# Designing an antibody against a four helix bundle protein

The target is a four helix bundle protein from Bacillales.

Target sequence: MNFKHGISQYRINHARDYAKYILESVAKVELLFHLSQEGHIDEVKADNGIKSITKEIERSTKELLGYLELRDDMR

Starting antibody Fv, numbered sequentially along each chain: VH: EVKLVESGGGLVQPGGSLSLSCAASGFTSSISETTWVRQPPGKALEWLALIFIVDNDDTTEYSASVKGRFTISRDNSQSILYLQMNALRAEDSATYYCTRLEITPTPKEYWGQGTTLTVSS VL: DIQMTQSPASLSVSVGETVTITCRATKNIDNYLAWYQQKQGRSPQLLVYAASNLADGVPSRFSGSGSGTQFSLRINSLQSEDFGNYYCQHYYSGPYTFGGGTKLEIK

In silico complex, binder last:
């Protein structure tokens, strides 16, 4: 089946790379949370790091969706 | 193996500038905290500055004794951390250590061997 | 800024004795306190984090206690390798100040 959305293996591969990056980012959030609970780093530092990672997850999600969406330049 | 090595110490005149380096090898995490600590001969440890790195987002903090004169930074590869020291004074004479908390499931704190700065007229 | 007052400034004791070093913070720092050992001519090494947790490889004769503003490091059955300088440090909020240190001399 030919997709009219402009999807290609190239775009799927980029979307997959962002999905892997998002999964890794969530693992970093969990790490900061646990290290803070164990007293290795203070809560403010952990919270600031988690906020930074969350912004990166949001940006990466937009990139992922952009690679999977129809673009006008495919017309 | 994980290792920290400071370098760049030496003799400078009051009012001079010097940059210290902290070479970090064996670290694989994109999240880390690196700190500079100094110790004048026979004196207590003094915390100077930190850089907390979350991927490409850096946060820095400084002690009042060095704020405005010292700047902590890093290379894009994160293998070298720097301490730029300006407007040096005799009381800045000390051994300077870099230390790093490795942000991993089994966190460890590493210290370098130190590099010595002497500020003398 | 939070200041750390450490006492005593020095101790001269025999192998086998038990010693206690104290550290007081000018503000509540919860349990965000570390203890370091520095042997002569060497870099400091972490002994205790979060007031009471031993770092990996630290002998069980070391113990940390306290919370809030008052903290202690206890060394039971002192060994000859324990001589040197000891420092507390808070990491509650920047700047992360050190105590003035305690020099432990073994007779």
């Amino acid at each position: 089946m030919n997709f009219k959305h402009g999807i290609s293996q190239y775009r799927i591969n980029h979307a997959r790379d962002y999905a892997k990056y998002i999964l890794e980012s969530v693992a970093k959030v969990e790490l900061l949370f646990h290290l803070s609970q164990e007293g290795h780093i203070d809560e403010v530092k952990a919270d600031n790091g988690i906020k930074s990672i969350t912004k990166e997850i949001e940006r990466s999600t937009k990139e992922l969706l952009g690679y999977l969406e129809l673009r006008d330049d495919m017309r | 193996e994980v290792k920290l090595v400071e370098s760049g110490g030496g003799l400078v005149q009051p009012g001079g500038s010097l940059s210290l380096s902290c070479a970090a090898s064996g670290f694989t995490s994109s999240i880390s905290e690196t700190t500079w600590v100094r110790q004048p001969p026979g004196k207590a440890l003094e915390w100077l500055a930190l850089i907390f790195i979350v991927d490409n987002d850096d946060t820095t903090e400084y002690s009042a004794s060095v704020k405005g004169r010292f700047t902590i930074s890093r290379d894009n590869s994160q293998s070298i951390l720097y301490l730029q020291m300006n407007a040096l004074r005799a009381e800045d004479s000390a051994t300077y250590y870099c230390t790093r908390l490795e942000i991993t499931p089994t966190p460890k704190e590493y210290w370098g061997q130190g590099t010595t700065l002497t500020v003398s007229s | 800024d939070i200041q750390m007052t450490q006492s005593p400034a020095s101790l001269s004791v025999s192998v086998g004795e038990t010693v206690t070093i104290t550290c007081r913070a000018t503000k509540n720092i919860d349990n965000y306190l570390a203890w370091y050992q520095q042997k002569q001519g060497r870099s400091p090494q972490l002994l205790v984090y979060a007031a009471s947790n031993l770092a990996d490889g630290v002998p069980s004769r070391f113990s940390g206690s306290g919370s809030g503003t008052q903290f202690s490091l206890r060394i039971n059955s002192l060994q000859s390798e324990d001589f040197g300088n000891y420092y507390c440090q808070h990491y509650y909020s920047g700047p992360y100040t050190f105590g003035g240190g305690t020099k432990l001399e073994i007779k």

All structures and effects described here are computed predictions, and none has been checked in the lab.

## Light CDR-L3 and heavy CDR-H2

The first design combines heavy L50V with light N53R and Y91W, and its predicted binding is weaker. In the starting antibody, heavy Leu50 and light Asn53 only graze target Lys45 and Glu38, respectively, while light Tyr91 hydrogen-bonds to the backbone of target Gly39. Tryptophan is bulkier and lacks tyrosine's hydroxyl, which may matter, but the variant cannot be placed reliably and the replacements are not separated.

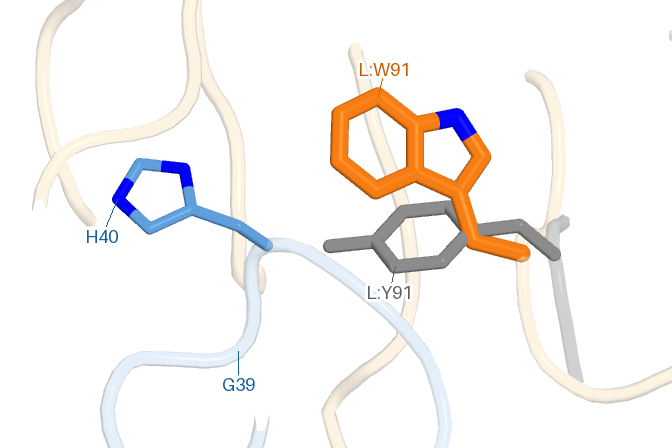
Light Y91W near target Gly39 and His40, overlaid on the earlier pose, with the old side chain gray, the new one orange and target residues blue. The close-ups each come from a single predicted structure, whose polar contacts are dashed; some don't hold up in repeat predictions, and the text doesn't count them.

Heavy F52Y, made on the starting antibody, is predicted to destabilize the complex greatly. Heavy Phe52 rests against target Lys45, whose long carbon chain suits an aromatic ring. Tyrosine adds only a hydroxyl, and with the resulting binding mode uncertain, the contacts do not explain the loss.

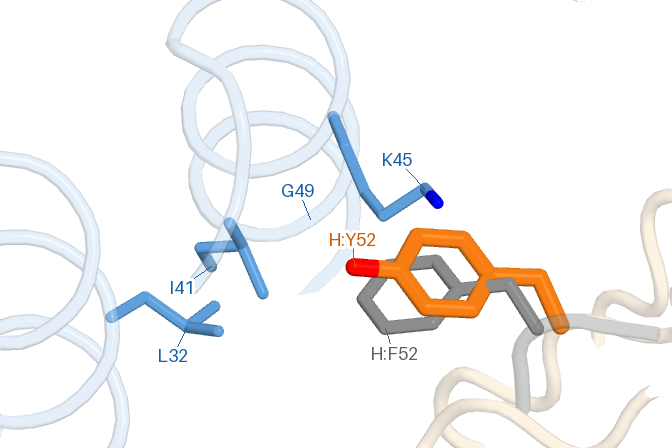
Heavy F52Y overlaid on the earlier pose, with target Leu32, Ile41, Lys45 and Gly49.

## The light chain and the target's loop

Light N31R is predicted to stabilize the complex and becomes the current lead. Light Asn31 in CDR-L1 has no consistent partner, whereas arginine hydrogen-bonds to the backbone of target Ser36 and Gln37. These lie near the end of a helix, where exposed carbonyls plausibly welcome a long, positive donor. Light Tyr32 also gains contact with target Ile41, while light Tyr96 loses its hydrogen bond to target Asp42.

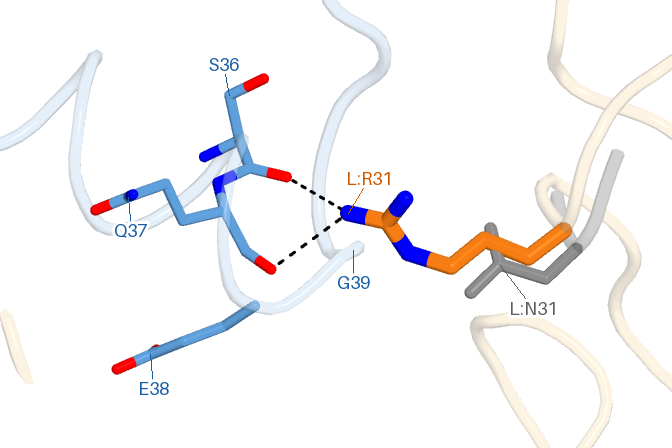
Light N31R with target Ser36, Gln37, Glu38 and Gly39.

With heavy I31V and light Y49F and Y91R added, predicted binding is weaker than the current lead's. Heavy Ile31 lies against target Lys28 and Leu32, and the framework residue light Tyr49 against target His40. The replacements shorten the former, strip a hydroxyl from the latter and put a charge in place of light Tyr91. No dependable structure emerges to show which matters.

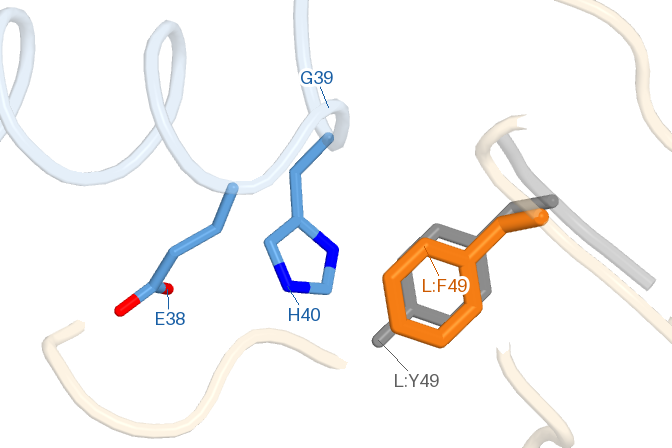
Light Y49F with target Glu38, Gly39 and His40.

## The heavy chain around target Lys45

Heavy F52D makes predicted binding much weaker. Aspartate could in principle pair with target Lys45, but the model finds no convincing arrangement. Giving up the ring that covers the lysine probably costs more than the opposite charge can return.

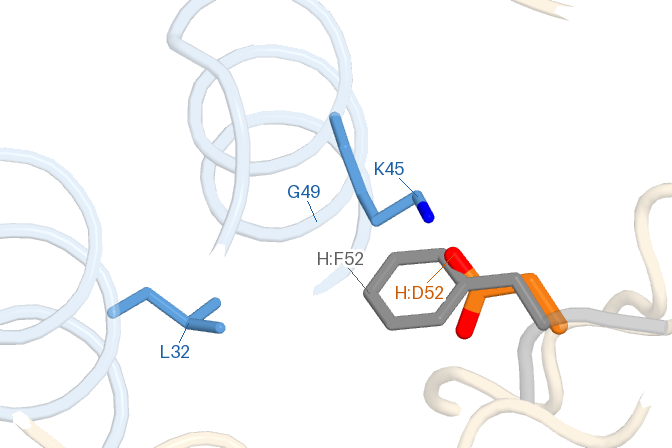
Heavy F52D overlaid on the earlier pose, with target Leu32, Lys45 and Gly49.

Together, heavy L50Y, F52Y and I103L are predicted to stabilize the complex, and all three enter the current lead. Heavy Tyr50 hydrogen-bonds to target Lys45, where leucine had no lasting contact. Heavy Tyr52 keeps the ring against that lysine, bonds to its backbone and touches target Gly49. In CDR-H3, heavy Leu103 retains target Leu35 and trades Leu31 for Ile41.

Light Tyr96 also settles against target Lys45, and light Tyr32 bonds to target Glu43, although light Asp30 now sits near that same negative charge. Since F52Y fared poorly alone, its value seems to depend on its surroundings, perhaps including heavy Tyr50.

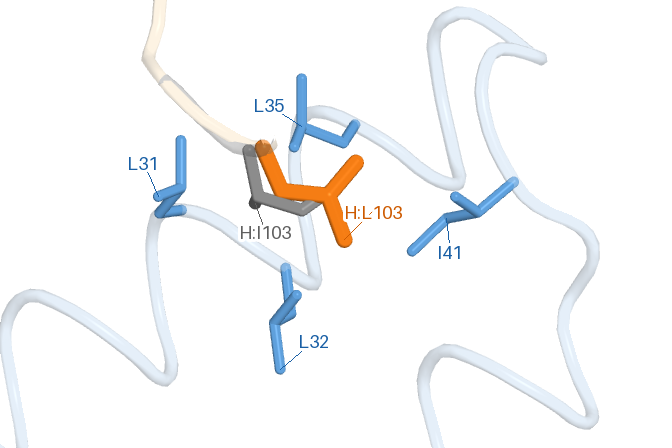
Heavy I103L with target Leu31, Leu32, Leu35 and Ile41.

The next design carries heavy Y52Q and L101Y with light Y32F, and predicted binding drops sharply. Glutamine removes the ring beside target Lys45, and tyrosine enlarges heavy Leu101, which only skims target His40 and Ile41. Light Tyr32, lying along target Ile41 to Glu43, loses the hydroxyl that probably bonds to Glu43. Any of these could contribute, as the new geometry is unresolved.

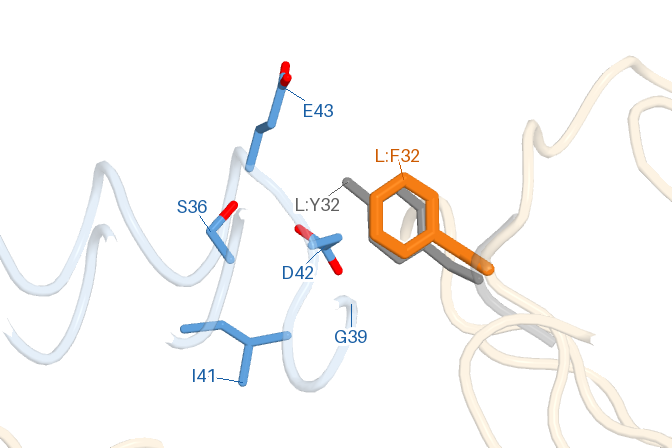
Light Y32F with target Ser36, Gly39, Ile41, Asp42 and Glu43.

## Contacts on either side of the loop

Light N53K in CDR-L2 is predicted to destabilize the complex. The lysine hydrogen-bonds to the backbone of target Glu38, which asparagine only brushes. However, heavy Tyr50 now touches target Lys45 without bonding to it, and light Tyr32 loses its bond to target Glu43. These losses may outweigh both the new bond and the departure of light Asp30 from Glu43.

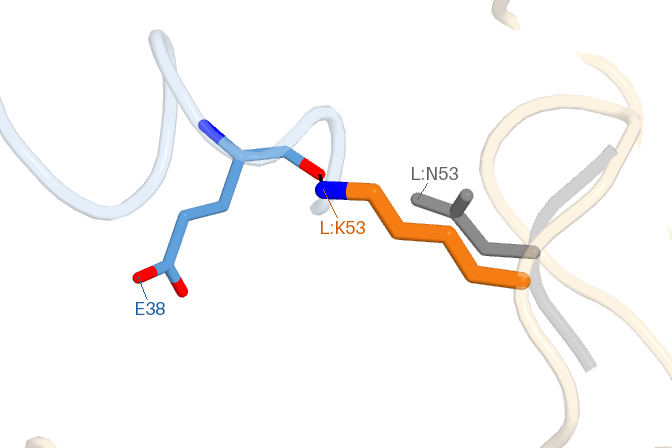
Light N53K with target Glu38.

Combining heavy Y52F and V54G with light Y91H gives far weaker predicted binding and no trustworthy structure. The lost hydroxyls at heavy 52 and light 91 are the likely donors to the backbone of target Lys45 and Gly39, and glycine removes the side chain that meets target Ser52 and Ile53. The cost may be spread over all three.

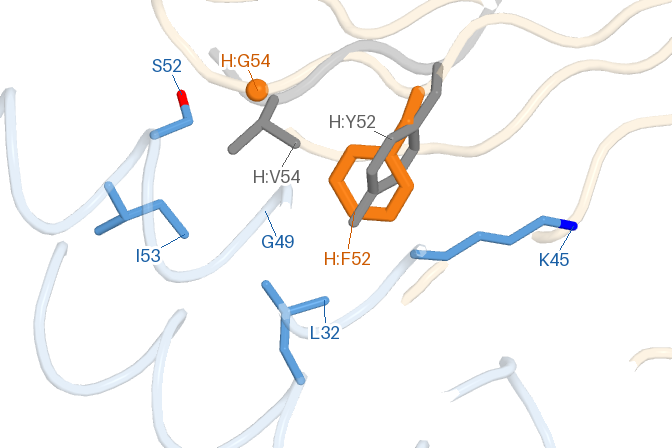
Heavy Y52F and V54G with target Leu32, Lys45, Gly49, Ser52 and Ile53.

Heavy P105F is predicted to destabilize the complex severely. Heavy Pro105 in CDR-H3 sits against target Leu31. Phenylalanine is also hydrophobic, but may be too large for the space or may reshape the antibody loop; the modelled complex is too uncertain to tell.

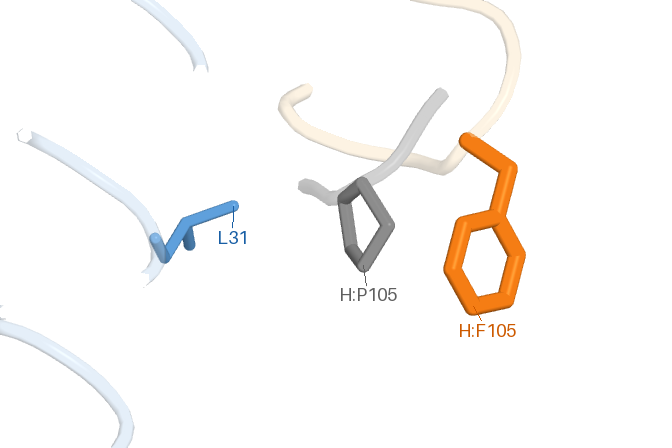
Heavy P105F overlaid on the earlier pose, with target Leu31.

Predicted binding is weaker with light Y91V. Valine cannot make tyrosine's hydrogen bond to the backbone of target Gly39 and only grazes target Asp42. Heavy Tyr50 also loses its bond to target Lys45, and heavy Val54 its contact with target Ser52, suggesting that light 91 helps position both chains.

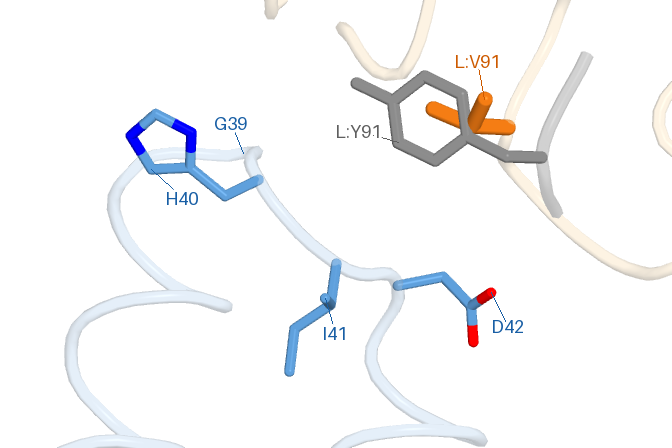
Light Y91V with target Gly39, His40, Ile41 and Asp42.

## Target Lys28, Lys45 and the helix end

Heavy E33I and D55N, joined by light N53K, make predicted binding much stronger, and this design becomes the current lead. Heavy Ile33 in CDR-H1 keeps contact with target Lys45 but gives up glutamate's salt bridge. Heavy Asn55 exchanges a salt bridge to target Lys28 for a hydrogen bond, and light Lys53 again reaches the backbone of target Glu38.

This time heavy Tyr50 keeps its bond to target Lys45 and also lies against it, though heavy Tyr52, heavy Val54 and light Tyr96 each shed some contact. Burying a charge means stripping away water, so neutral partners may serve these lysines better. N53K alone was unfavorable, which points to the heavy replacements or the combination, without singling out either replacement.

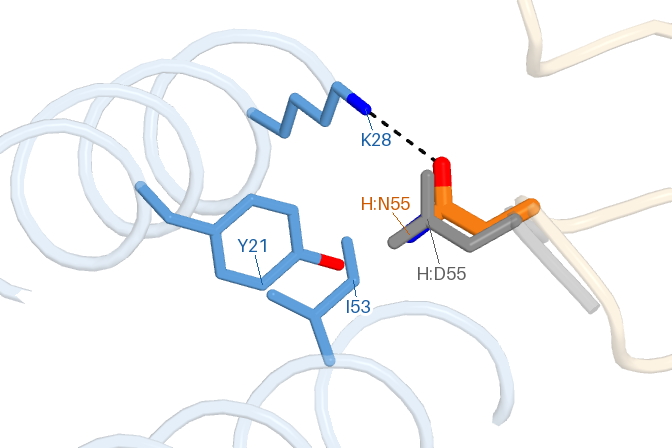
Heavy D55N with target Tyr21, Lys28 and Ile53.

Reverting light 31 with R31N is predicted to destabilize the complex. The backbone bonds to target Ser36 and Gln37 vanish, and light Tyr96 regains its bond to target Asp42. This mirrors the earlier exchange and supports a contribution from the arginine itself.

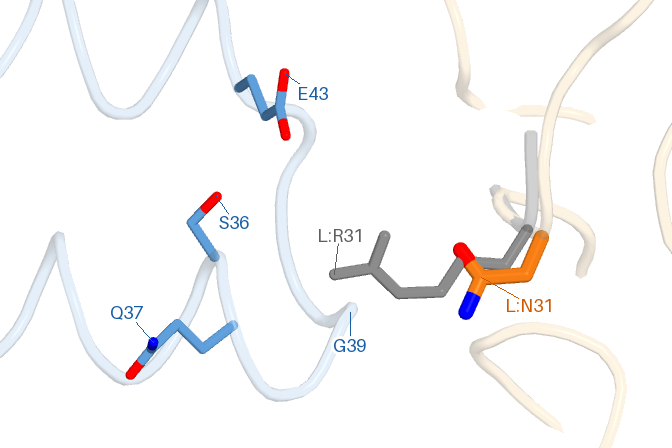
Light R31N with target Ser36, Gln37, Gly39 and Glu43.

Heavy I33R, Y52G and D57E together leave predicted binding far weaker, with no clear binding mode. Arginine brings a like charge toward target Lys45, while glycine removes the ring and hydroxyl beside it. Glutamate lengthens heavy Asp57, which touches and hydrogen-bonds to target Ser52. Each is a plausible cause.

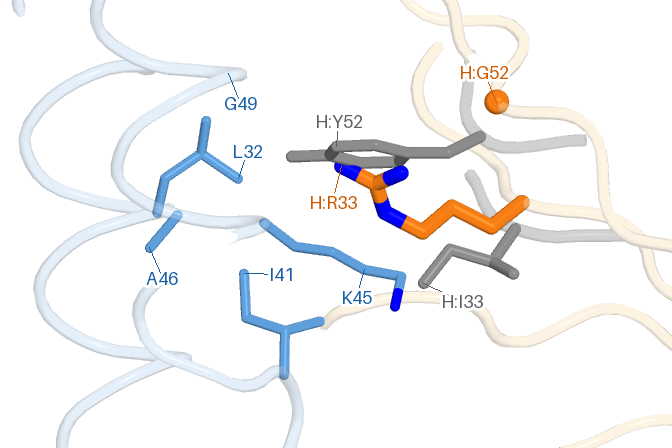
Heavy I33R and Y52G overlaid on the earlier pose, with target Leu32, Ile41, Lys45, Ala46 and Gly49.

## The CDR3 loops and their neighbors

Light Y91F is predicted to destabilize the complex. The ring remains, faintly touching target Gly39, His40 and Asp42, but the backbone bond to Gly39 is gone. Heavy Tyr50 loses its bond to target Lys45, and light Tyr32 its contact with target Ile41. As both valine and phenylalanine fall short, the hydroxyl appears to be important.

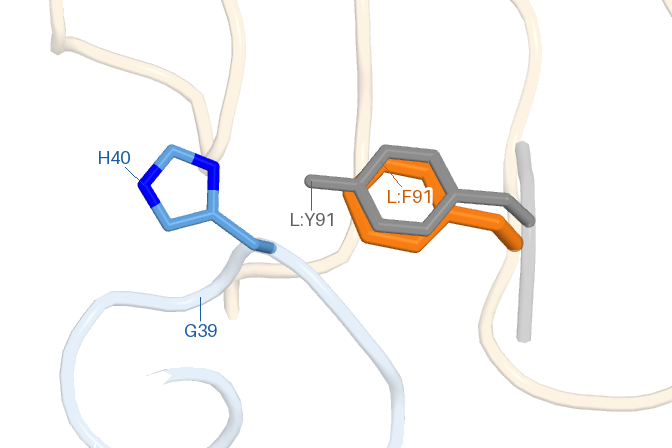
Light Y91F with target Gly39 and His40.

A large loss of predicted binding follows heavy V54G with light Y92L and S93K. In the current lead, heavy Val54 meets target Gly49 and Ile53, light Tyr92 leans on target Asp42, and light Ser93 bonds to Asp42 through its own backbone. The variant cannot be positioned with confidence. Both designs containing V54G fare very poorly, but neither isolates it.

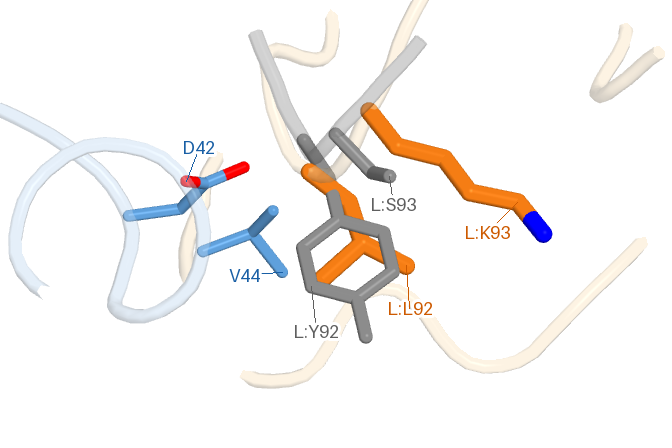
Light Y92L and S93K overlaid on the earlier pose, with target Asp42 and Val44.

Heavy P105A leaves predicted binding essentially unchanged, and the current lead keeps proline. Alanine only just reaches target Leu31, so that contact seems to contribute little. This suggests that phenylalanine's problem at heavy 105 is bulk rather than the loss of proline.

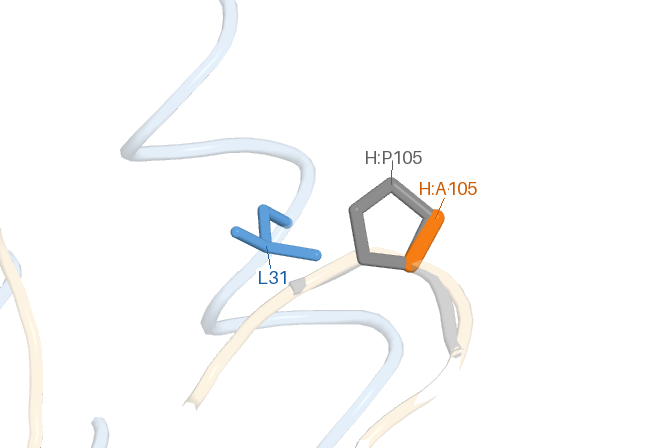
Heavy P105A with target Leu31.

Heavy Y50R and D57T with light Y49N are predicted to destabilize the complex heavily. Arginine puts a positive charge where heavy Tyr50 cradles and bonds to target Lys45. Threonine alters the partner of target Ser52, and asparagine removes the ring against target His40. Repulsion from the lysine is plausible, but no reliable structure confirms it.

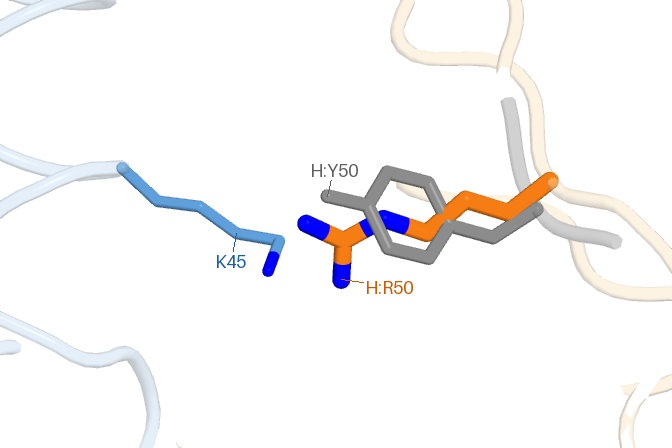
Heavy Y50R overlaid on the earlier pose, with target Lys45.

## The whole interface

The best design overall carries heavy E33I, L50Y, F52Y, D55N and I103L with light N31R and N53K. Its predicted binding is much stronger than the starting antibody's, and its interface is modelled with confidence.

Its sequence: VH: EVKLVESGGGLVQPGGSLSLSCAASGFTSSISITTWVRQPPGKALEWLAYIYIVNNDDTTEYSASVKGRFTISRDNSQSILYLQMNALRAEDSATYYCTRLELTPTPKEYWGQGTTLTVSS VL: DIQMTQSPASLSVSVGETVTITCRATKNIDRYLAWYQQKQGRSPQLLVYAASKLADGVPSRFSGSGSGTQFSLRINSLQSEDFGNYYCQHYYSGPYTFGGGTKLEIK

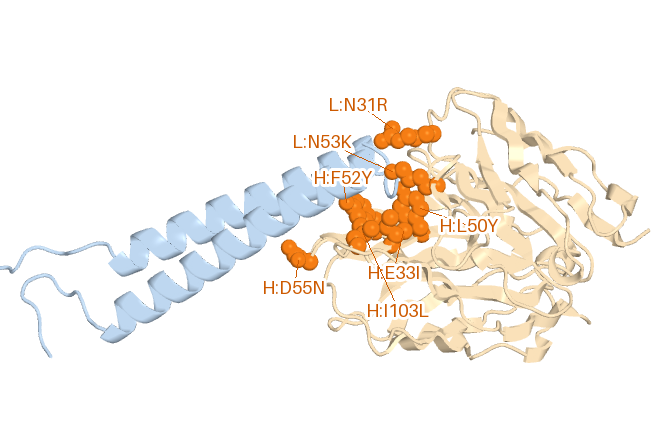
The whole final complex, with the target pale blue, the antibody pale orange and side chains that differ from the start as orange spheres.

## What this target wants

Around target Lys45, the predictions favor neutral side chains that cover its carbon chain and offer hydrogen bonds: heavy Ile33, Tyr50 and Tyr52, with light Tyr96. Target Lys28 takes hydrogen bonds from heavy Ser30 and Asn55. The heavy replacements here gain only in combinations, so they are best kept together.

Along the target's loop and the preceding helix end, the predictions favor donors that reach the backbone. Light Arg31 and Tyr91 have the clearest support, while light Lys53 depends on context. Light Tyr32, Tyr49 and Tyr92 lay rings over the loop.

Medium-sized hydrophobic side chains appear to suit the helical faces: heavy Ile31 at target Leu32, heavy Leu103 at target Leu35 and heavy Val54 at target Ile53. Heavy 105 accepts proline or alanine.

The predictions argue against a bulky ring at heavy 105, aspartate at heavy 52 and removing the hydroxyl at light 91. More tentatively, since the evidence comes from combined replacements, they discourage arginine beside target Lys45 and glycine at heavy 54.